A binder for this site had to handle two kinds of chemistry on one helical surface. Exposed methionines, a valine and a tryptophan offered nonpolar area to bury, while the arginines and acidic residues beside them needed polar partners or access to water. The target was 4930_t:CDS:1 from Paraglomus, possibly a single domain of that protein, and the binder was an antibody Fv. All structures and outcomes here were predicted by computation, and no affinity was measured.

Target sequence: MNRLPPELLITIFQTFHNDQNTLSALTLTCRRIRLFTLPLLYLRPRISSISAFHSFLSIPASSGALVREIDLSHIKPRWRYITDNDIGMLVMLCPNLISLDINTCLRLTDWSLRMIAERIGHKLLRLNISHCKRFSQSALVELASVCENLDSLDFSYTEISESALGEIEQTCKSIKWLNLKYCEWVIEGFVGLEGGAKNQV

Starting Fv: VH: QVQLQESGPGLVKPSETLSLTCAVSGHSISSGGYWGWIRQPPGRGLEWIGSIYRSGDTYTNPSLKSRATISVDTSKNQFSLKLNSVTAADTAVYYCARAGSVTQAFGYWGQGTLVTVSS VL: DIQLTQSPSFLSASVGDRVTIICRASQGNSFFSAWYQQKPGKAPKLLIYAANNLQSGVPSRFSGSGSGTEFTLTISSLQPEDFATYYCQQAHDGLWTFGQGTKVEIK

The predicted pose of the binder on its target:
């Protein structure tokens, strides 16, 4: 194992990219194996509880810089405990995020959107803010205008207006997937619909 | 090189309105951040008055919110403070400043302007 | 409303001394915290933001830490140019609050 070329080690360990338990075990074997497995472990960390989230926010900045994807949707009860402050800590720790799922984080307000836009907006490819009803129309439009690389956006169960959606479509040309399910302020055809997502904007 | 410059009358009579403008150069108010007013009575500490975001959303010190109005003019790249019904207690150096959205710390400050409230 | 209590209010120290200033907030947390230095007749200057991040151009003898509602400024070896007034600040729920200040004077 330790005598293999770096490019072969990377290829071997990339087969475990979705196996957090195996990656965690591999990082404990030796320094060379840790060198190749630690970035994979931090690419998409598993965060399934409030305590795990707070422990994650305490990792070194060098580890946070490796993080590309954060999914808070497995945290129960995230709707009660995840705050704008937590989002601030998260985007400072993880400046290289390309995918963020904060659906049903019901306490989040325009403060969080502004932090996301400022810190990571230009890198963000995928965003899920489903059920987050405390965001203003202007903050949603602003976020979309900064997120020039965004290709997947879930606004389902939000109060986004038709006019705000029109502005977003004008400014964010990269969107390939858009979920508008149960956005009662969107045009009549979206009321009560399933599968409101669109290819291409 | 963000630069902020306060302007307005240096002397205001009691019960009148204190009015200040901050001209911003080297950065656009439309690019984001929180644009704030902070004052310092002579020999005293700093007191935050309020902040405004480019959307027009304002945040004001509860002790001043009945009297203070902050506004933004993005076309002129300026933001302003009006403080009604002033008294001698409002005599202070008034600063404008910019805070980032994530850190919410004021990294850029004007030079400050002394406003005296005197009959 | 948020109360921000800074201690000490006044401090006499010698060049080379280690100086620690403590700020306690009635609520919120230390992440949205900052420290400023102010010299007479000058605008405040940002030293530390987000509890422990050094602003660009600030000497490395300045450091910050924070946990819960408490955050600190430390000057590891006081220099002649460090005699000034220091302010802590917290942002929480759309309110920016400053501490009352700590004046650091030469002994």
């Amino acid at each position: 194992m330790n005598r293999l070329p770096p490019e072969l080690l990377i290829t071997i360990f990339q087969t475990f990219h979705n196996d957090q338990n195996t990656l965690s075990a591999l990082t404990l074997t030796c320094r060379r194996i840790r060198l190749f497995t630690l970035p994979l472990l931090y690419l998409r960390p598993r965060i399934s509880s409030i305590s795990a989230f707070h422990s994650f926010l305490s990792i070194p900045a060098s580890s946070g810089a490796l993080v590309r994807e954060i999914d808070l949707s497995h945290i129960k009860p995230r709707w009660r405990y995840i705050t704008d402050n937590d989002i601030g800590m998260l985007v400072m720790l993880c400046p290289n995020l390309i995918s963020l799922d904060i659906n049903t984080c019901l306490r989040l307000t325009d403060w969080s959107l502004r932090m996301i836009a400022e810190r990571i907006g230009h890198k963000l490819l995928r965003l899920n803010i489903s059920h987050c009803k405390r965001f203003s129309q202007s903050a949603l439009v602003e976020l979309a205008s900064v997120c020039e690389n965004l290709d997947s956006l879930d606004f389902s169960y939000t109060e986004i207006s038709e006019s705000a959606l029109g502005e977003i479509e004008q400014t964010c040309k990269s969107i390939k997937w858009l979920n508008l399910k149960y956005c009662e302020w969107v045009i009549e055809g979206f009321v009560g619909l399933e599968g409101g997502a669109k290819n291409q904007v | 090189q963000v630069q902020l410059q306060e302007s307005g009358p240096g002397l205001v009579k009691p019960s009148e309105t204190l009015s200040l403008t901050c001209a911003v150069s080297g950065h656009s108010i439309s690019s984001g951040g929180y644009w704030g007013w902070i004052r310092q009575p002579p020999g005293r500490g700093l007191e935050w008055i309020g902040s405004i975001y480019r959307s027009g959303d304002t945040y004001t010190n509860p002790s001043l919110k009945s009297r203070a109005t902050i506004s933004v003019d993005t076309s002129k790249n300026q933001f302003s403070l009006k403080l009604n019904s002033v008294t001698a207690a409002d005599t202070a150096v008034y600063y404008c400043a910019r805070a980032g959205s994530v850190t919410q710390a004021f990294g850029y400050w004007g030079q400050g302007t002394l406003v005296t409230v005197s009959s | 409303d948020i109360q921000l209590t800074q201690s000490p209010s006044f401090l006499s120290a010698s060049v080379g001394d280690r100086v620690t200033i403590i700020c306690r907030a009635s609520q919120g947390n230390s992440f949205f915290s900052a420290w400023y230095q102010q010299k007479p007749g000058k605008a405040p200057k940002l030293l530390i933001y987000a509890a422990n991040n050094l602003q660009s151009g600030v000497p490395s003898r300045f450091s910050g830490s924070g946990s819960g509602t408490e955050f600190t400024l430390t000057i590891s070896s006081l220099q002649p140019e460090d005699f000034a007034t220091y302010y802590c600040q917290q942002a929480h729920d759309g309110l920016w609050t400053f501490g009352q200040g700590t004046k650091v004077e030469i002994k």

H: and L: mark the binder's heavy and light chains, and residues without a prefix belong to the target. Numbering runs sequentially along each chain and follows no antibody scheme.

In the starting model, the heavy chain covered most of the charged area. H:Tyr34 and H:Tyr59 lay against Trp111 and hydrogen-bonded to Arg114, which also formed a salt bridge with H:Asp57. H:Tyr53 and H:Arg54 engaged Glu142, while H:Ser101 and H:Val102 bonded to Glu118. From the light chain, L:Phe31 covered Gly88, Met89 and Met92, L:Phe32 met Asn85 and Met115, and L:Trp96 joined H:Gln104 at Trp111. A script chose the swaps, and each mutant was made from and compared with the template, meaning the best design up to that point.

The first mutant changed H: aspartate 57 to tryptophan, which hurt predicted binding severely. This CDR-H2 aspartate had paired with Arg114 while sitting close to the like charge of Asp110. Tryptophan removed the possible repulsion, but also gave up the salt bridge and added a bulky ring. The mutant could not be placed reliably on the target, so it had no new contacts to inspect. The result suggested that the charge pairing, the small size or both mattered more than relief from Asp110.

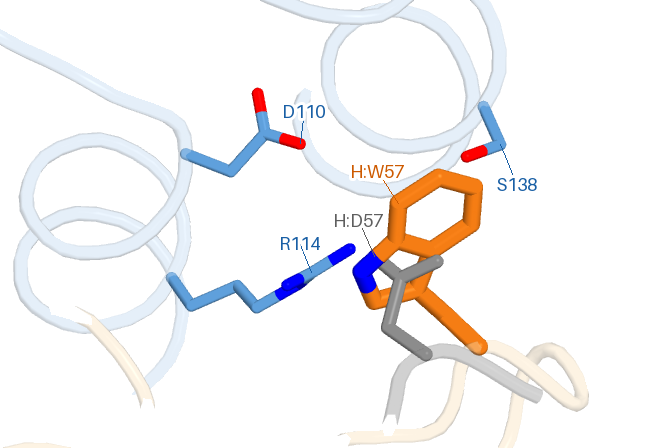
The swap of H: aspartate 57 to tryptophan near Asp110, Arg114 and Ser138, with the old side chain gray, the new one orange and target residues blue. Throughout, dashed lines are the polar contacts of just the one model drawn; the text counts only contacts that most of the models share.

Swapping L: phenylalanine 31 to leucine left the Fv a much weaker predicted binder. In CDR-L1, the ring had spread over Gly88, Met89 and Met92. A glycine leaves a shallow opening on a helix, and flexible methionines settle readily against an aromatic face. Leucine kept the hydrophobicity but was smaller and branched, and no dependable complex emerged. The patch apparently asked for a particular shape as well as a nonpolar surface.

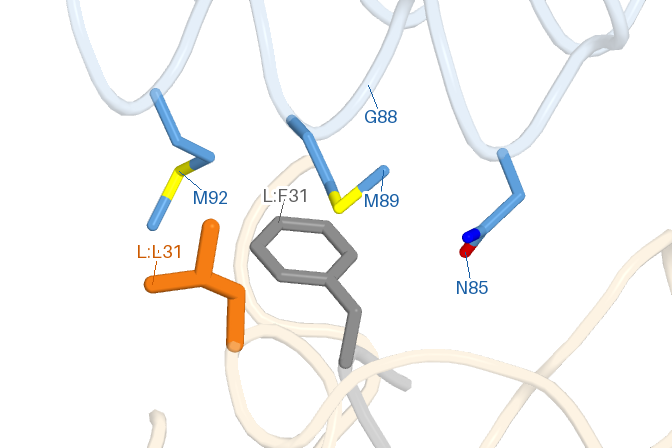
L: phenylalanine 31 to leucine, shown with Asn85, Gly88, Met89 and Met92.

With H: serine 101 to glycine and L: phenylalanine 31 to leucine together, the complex was predicted to be far looser than the template's. The CDR-H3 serine had touched Arg114 and bonded to Glu118 through both its side chain and its backbone. Glycine removed the hydroxyl and could have made the loop more flexible. The binding geometry was uncertain, and since the leucine had been very damaging alone, the glycine's own effect could not be read.

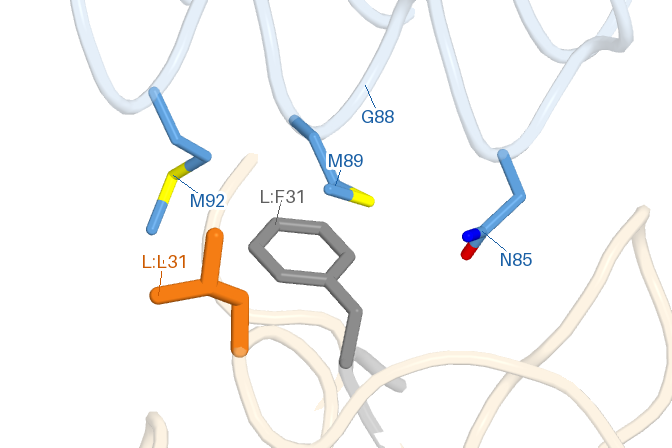
The light-chain swap of this pair, phenylalanine 31 to leucine, beside Asn85, Gly88, Met89 and Met92.

The mutant combining H: tyrosine 53 to aspartate with L: phenylalanine 31 to tyrosine showed a large loss of predicted affinity. H:Tyr53 in CDR-H2 had rested against Arg114 and Glu142 and hydrogen-bonded to the latter. Aspartate took away the ring and would have put a negative charge near that glutamate, while the new tyrosine brought a hydroxyl to the methionine patch. Either could have been costly, and the model offered no trustworthy arrangement to help separate them.

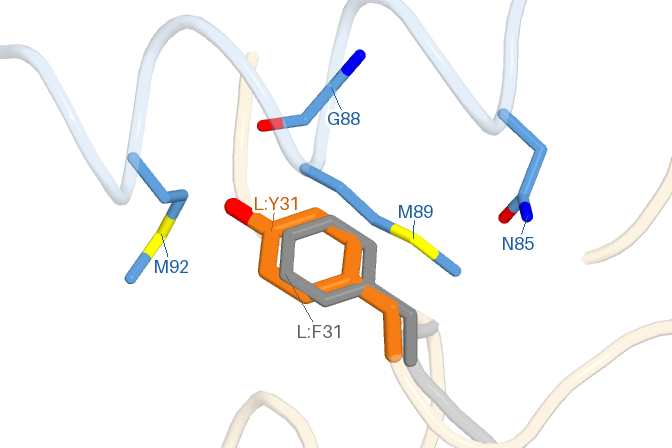
L: phenylalanine 31 to tyrosine near Asn85, Gly88, Met89 and Met92, with the mutant overlaid on the template's pose.

Next came L: glycine 94 to proline, which hurt predicted binding. The CDR-L3 glycine had only grazed Trp111. Proline made fuller contact with it, and L:Phe32 gained contact with Gly88. However, H:Tyr34 and H:Tyr59 lost their packing against Trp111, H:Val102 left Val91, and L:Asp93 came near the like charge of Asp84. The rigid proline seemed to have bought its own contact by shifting the wider interface. The starting design remained the template.

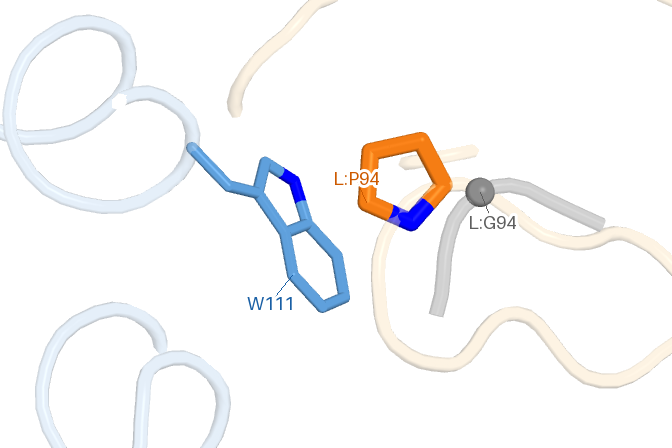
L: glycine 94 to proline, shown with Trp111.

Swapping H: serine 101 to glutamate along with L: phenylalanine 31 to tryptophan produced a far weaker binder in the prediction. Glutamate put an acid where the serine had bonded to Glu118, inviting repulsion. Tryptophan kept an aromatic face for Gly88 and the methionines, but its larger ring system may not have fitted. No convincing bound structure was obtained, and the loss could not be assigned to either swap.

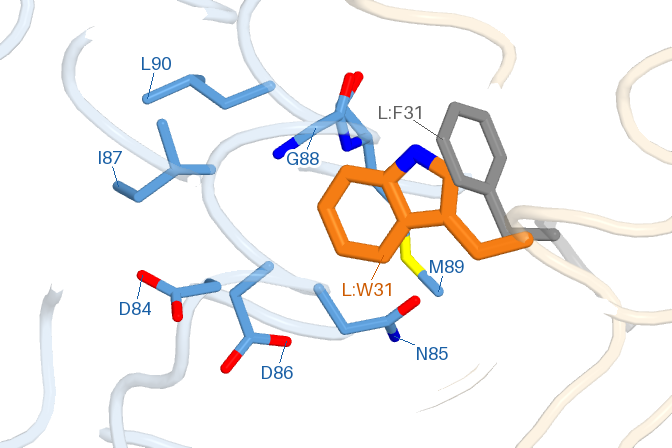
L: phenylalanine 31 to tryptophan beside the target stretch from Asp84 to Leu90, with the mutant overlaid on the template's pose.

The complex bearing L: phenylalanine 31 to asparagine was likely much looser than the template's. A short polar amide could hardly replace the ring's coverage of Gly88, Met89 and Met92, and that surface offered little to satisfy its hydrogen-bonding groups. The mutant found no reliable placement, consistent with the need for a broad nonpolar face that leucine had suggested.

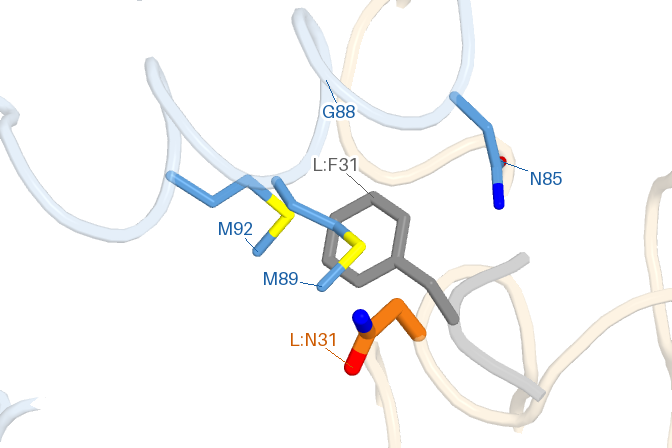
L: phenylalanine 31 to asparagine, with Asn85, Gly88, Met89 and Met92 drawn.

For H: aspartate 57 to phenylalanine paired with L: asparagine 53 to phenylalanine, predicted affinity fell steeply. The heavy-chain swap again removed the acid that paired with Arg114. The light-chain swap put a ring in CDR-L2, where asparagine had just brushed Met92. Whether that ring reached the methionine was unknown, because the complex was poorly defined. The outcome echoed tryptophan at H:57, although the accompanying swap prevented a clean attribution.

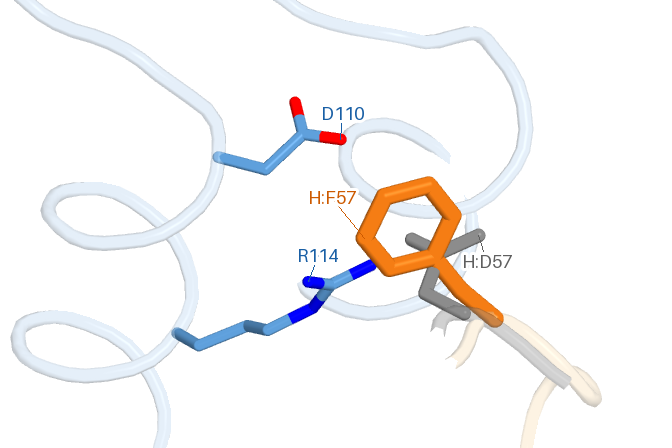
H: aspartate 57 to phenylalanine beside Asp110 and Arg114.

Another mutant changed L: phenylalanine 31 to glutamate, and this badly hurt predicted binding. Covering Gly88, Met89 and Met92 with a carboxylate would have meant stripping water from a charge with no counter-charge in the patch. The Fv again had no credible position on the target. The simplest reading shared by leucine, asparagine and glutamate was that none reproduced the fit of the phenyl ring.

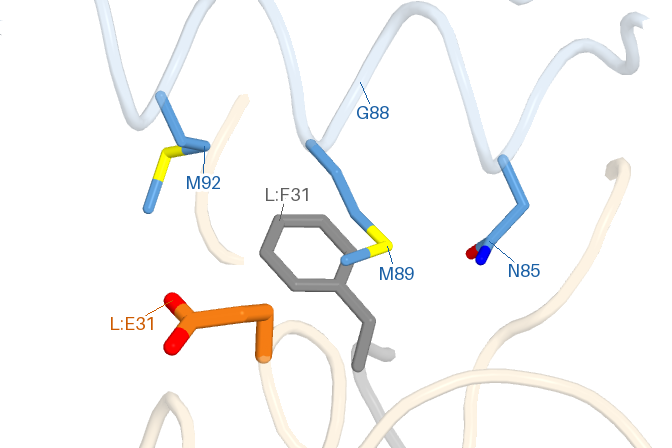
L: phenylalanine 31 to glutamate, shown against Asn85, Gly88, Met89 and Met92.

Swapping H: threonine 103 to serine together with L: asparagine 29 to tryptophan left the Fv a stronger predicted binder. The CDR-H3 threonine had made marginal contact with Met92, and serine made no persistent contact. In CDR-L1, asparagine had hydrogen-bonded to Asn85, which tryptophan only skimmed. These contacts did not explain the gain, and neither swap was tested alone, but the bond to Asn85 was evidently dispensable in this combination. Both swaps were carried into the new template.

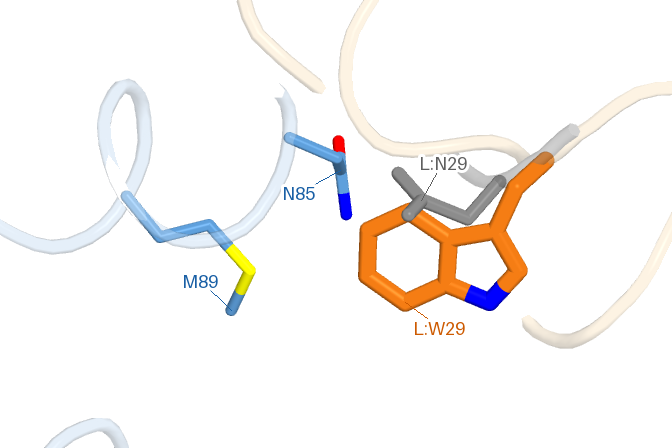
L: asparagine 29 to tryptophan near Asn85 and Met89.

With L: histidine 92 to serine, the complex was likely tighter than the template's. Neither residue held a steady contact with the target from this CDR-L3 position, but L:Phe32 now reached Gly88. The smaller side chain may have let the neighbouring CDR-L1 settle against the helix. That explanation was tentative, since the same contact had appeared in the weaker proline mutant, albeit alongside several losses. The serine was kept, and this mutant became the template.

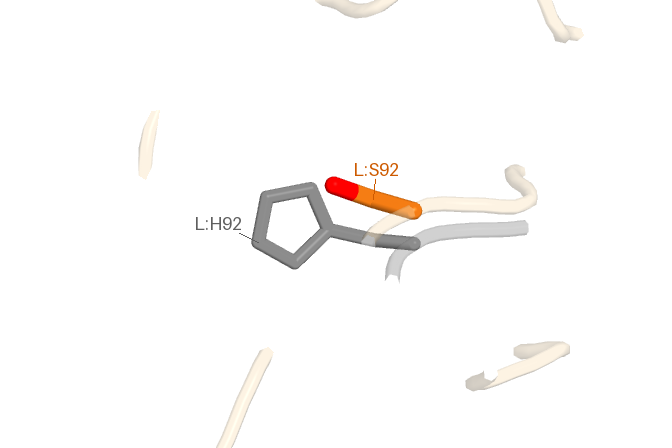
L: histidine 92 to serine, with no target residue close enough to be drawn.

The mutant with L: aspartate 93 to asparagine came out at about parity in predicted affinity. The CDR-L3 aspartate had no lasting target contact, whereas the neutral amide hydrogen-bonded to Asp84 and lay against Trp111. Meanwhile, H:Val102 lost its packing against Glu118 and L:Phe32 drew away from Gly88. The gains and losses appeared to cancel, and the swap was not carried forward.

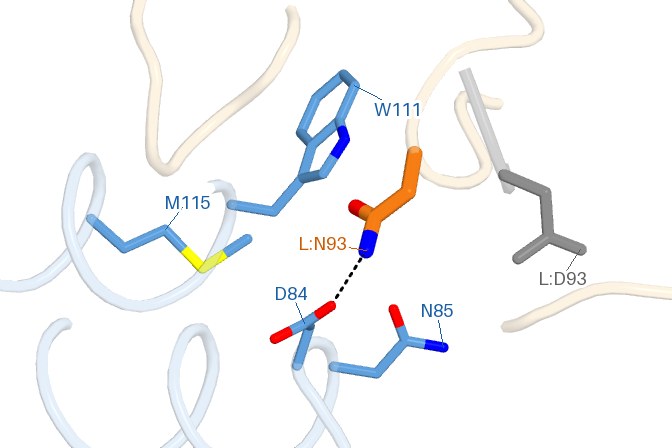
L: aspartate 93 to asparagine among Asp84, Asn85, Trp111 and Met115.

Then came H: tyrosine 59 to leucine, which greatly hurt predicted binding. The CDR-H2 tyrosine had both lain against Trp111 and hydrogen-bonded to Arg114. Leucine still touched the tryptophan but had no hydroxyl for the arginine. H:Tyr34 also lost its packing against Trp111, and H:Val102 lost Val91. Nonpolar contact alone seemed insufficient here, though this swap could not distinguish the value of the hydroxyl from that of the ring.

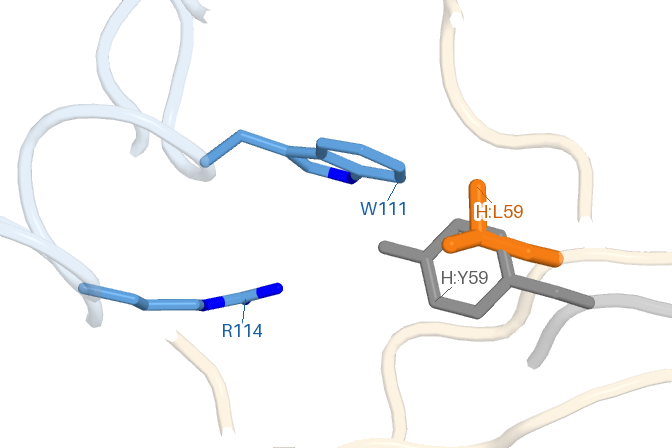
H: tyrosine 59 to leucine beside Trp111 and Arg114.

Swapping H: valine 102 to isoleucine and L: phenylalanine 31 to tyrosine made for a much weaker predicted binder. In this template, the CDR-H3 valine nestled among Val91, Met92, Met115 and Glu118. Isoleucine kept the backbone bond to Glu118 and the rest of the packing, except with Val91. Tyrosine stayed on Met89 and Met92 but lost Gly88, and L:Asp93 moved near Asp84. Slightly larger side chains may have propped a close-fitting interface apart, but their separate contributions were unresolved.

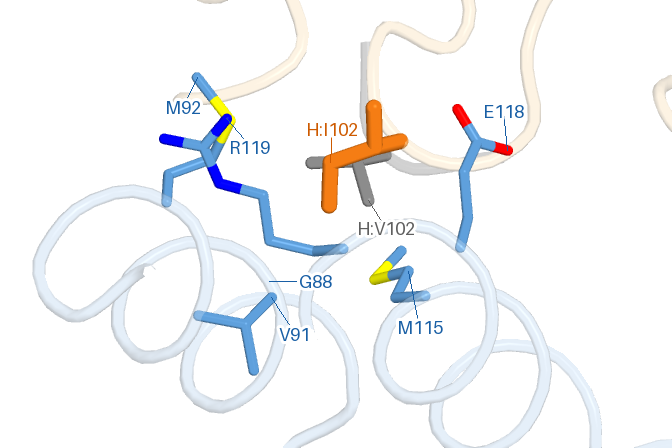
H: valine 102 to isoleucine, surrounded by Gly88, Val91, Met92, Met115, Glu118 and Arg119.

The complex carrying L: phenylalanine 32 to tyrosine and L: tyrosine 49 to phenylalanine was expected to be far looser than the template's. L:Phe32 in CDR-L1 had fitted against Asn85, Gly88 and Met115, while the framework residue L:Tyr49 by now lay at the fringe of Met92. Adding a hydroxyl at the more enclosed position was the more plausible cause. With both swaps made together and no reliable model of the complex, that remained an inference.

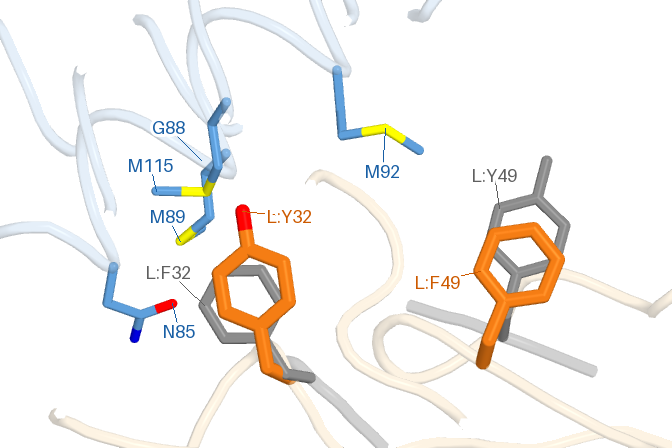
L: phenylalanine 32 to tyrosine and L: tyrosine 49 to phenylalanine, with Asn85, Gly88, Met89, Met92 and Met115.

Combining L: phenylalanine 31 to tyrosine with L: aspartate 93 to asparagine gave a large loss of predicted affinity. Tyrosine kept Met89 and Met92 and gained a backbone hydrogen bond with Asn85, but again lost Gly88. Asparagine touched Trp111 without bonding to Asp84. H:Tyr34 and H:Tyr59 no longer packed against Trp111, and H:Val102 left Val91. Because the asparagine alone had been roughly neutral on this template, the tyrosine was the likelier cause, in keeping with the other mutants that carried it.

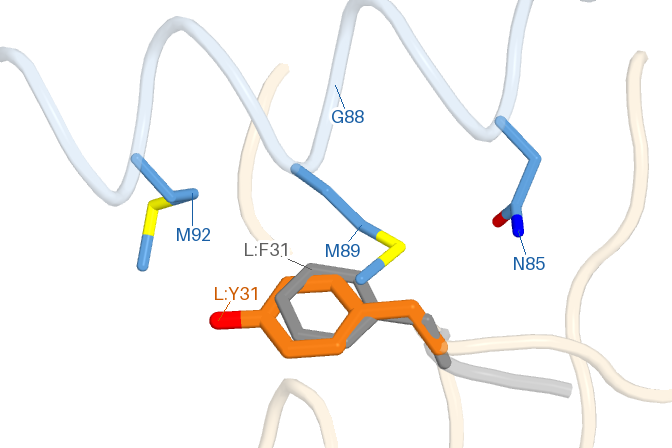
L: phenylalanine 31 to tyrosine beside Asn85, Gly88, Met89 and Met92.

The best design overall carried H: threonine 103 to serine, L: asparagine 29 to tryptophan and L: histidine 92 to serine. Its predicted binding was better than that of the starting Fv, and its interface was modelled with moderate confidence.

Final Fv: VH: QVQLQESGPGLVKPSETLSLTCAVSGHSISSGGYWGWIRQPPGRGLEWIGSIYRSGDTYTNPSLKSRATISVDTSKNQFSLKLNSVTAADTAVYYCARAGSVSQAFGYWGQGTLVTVSS VL: DIQLTQSPSFLSASVGDRVTIICRASQGWSFFSAWYQQKPGKAPKLLIYAANNLQSGVPSRFSGSGSGTEFTLTISSLQPEDFATYYCQQASDGLWTFGQGTKVEIK

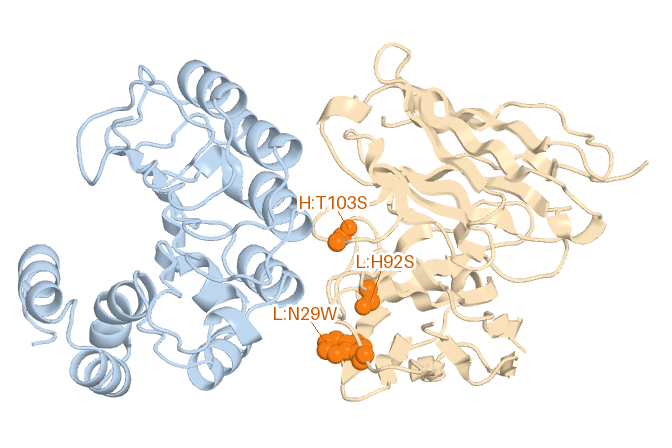
The whole final complex, with the target pale blue, the binder pale orange and the side chains that differ from the start as orange spheres.

On the nonpolar side of this target, the predictions favored phenylalanine at L:31, lying over Gly88, Met89 and Met92. Smaller, polar and charged replacements each failed alone, and tyrosine and tryptophan appeared only in much weaker mutants. With less direct evidence, they also favored phenylalanine at L:32 and a compact valine at H:102. That position lost its contact with Val91 in every weaker mutant that could still be placed on the target.

On the charged side, the predictions favored aspartate over a bulky aromatic at H:57, opposite Arg114, and tyrosine at H:59 to serve both Trp111 and Arg114. The best model also kept H:Tyr34, H:Gln104 and L:Trp96 around Trp111, H:Tyr53 and H:Arg54 at Glu142, and the backbone bonds from H:Ser101 and H:Val102 to Glu118, though none of these was tested in isolation. Acids facing Glu118 or Glu142 looked unpromising, and proline at L:94 was best avoided. The predicted gains came from positions at the margin of the interface that left its central contacts in place, while a new contact was no advantage when established ones were lost with it.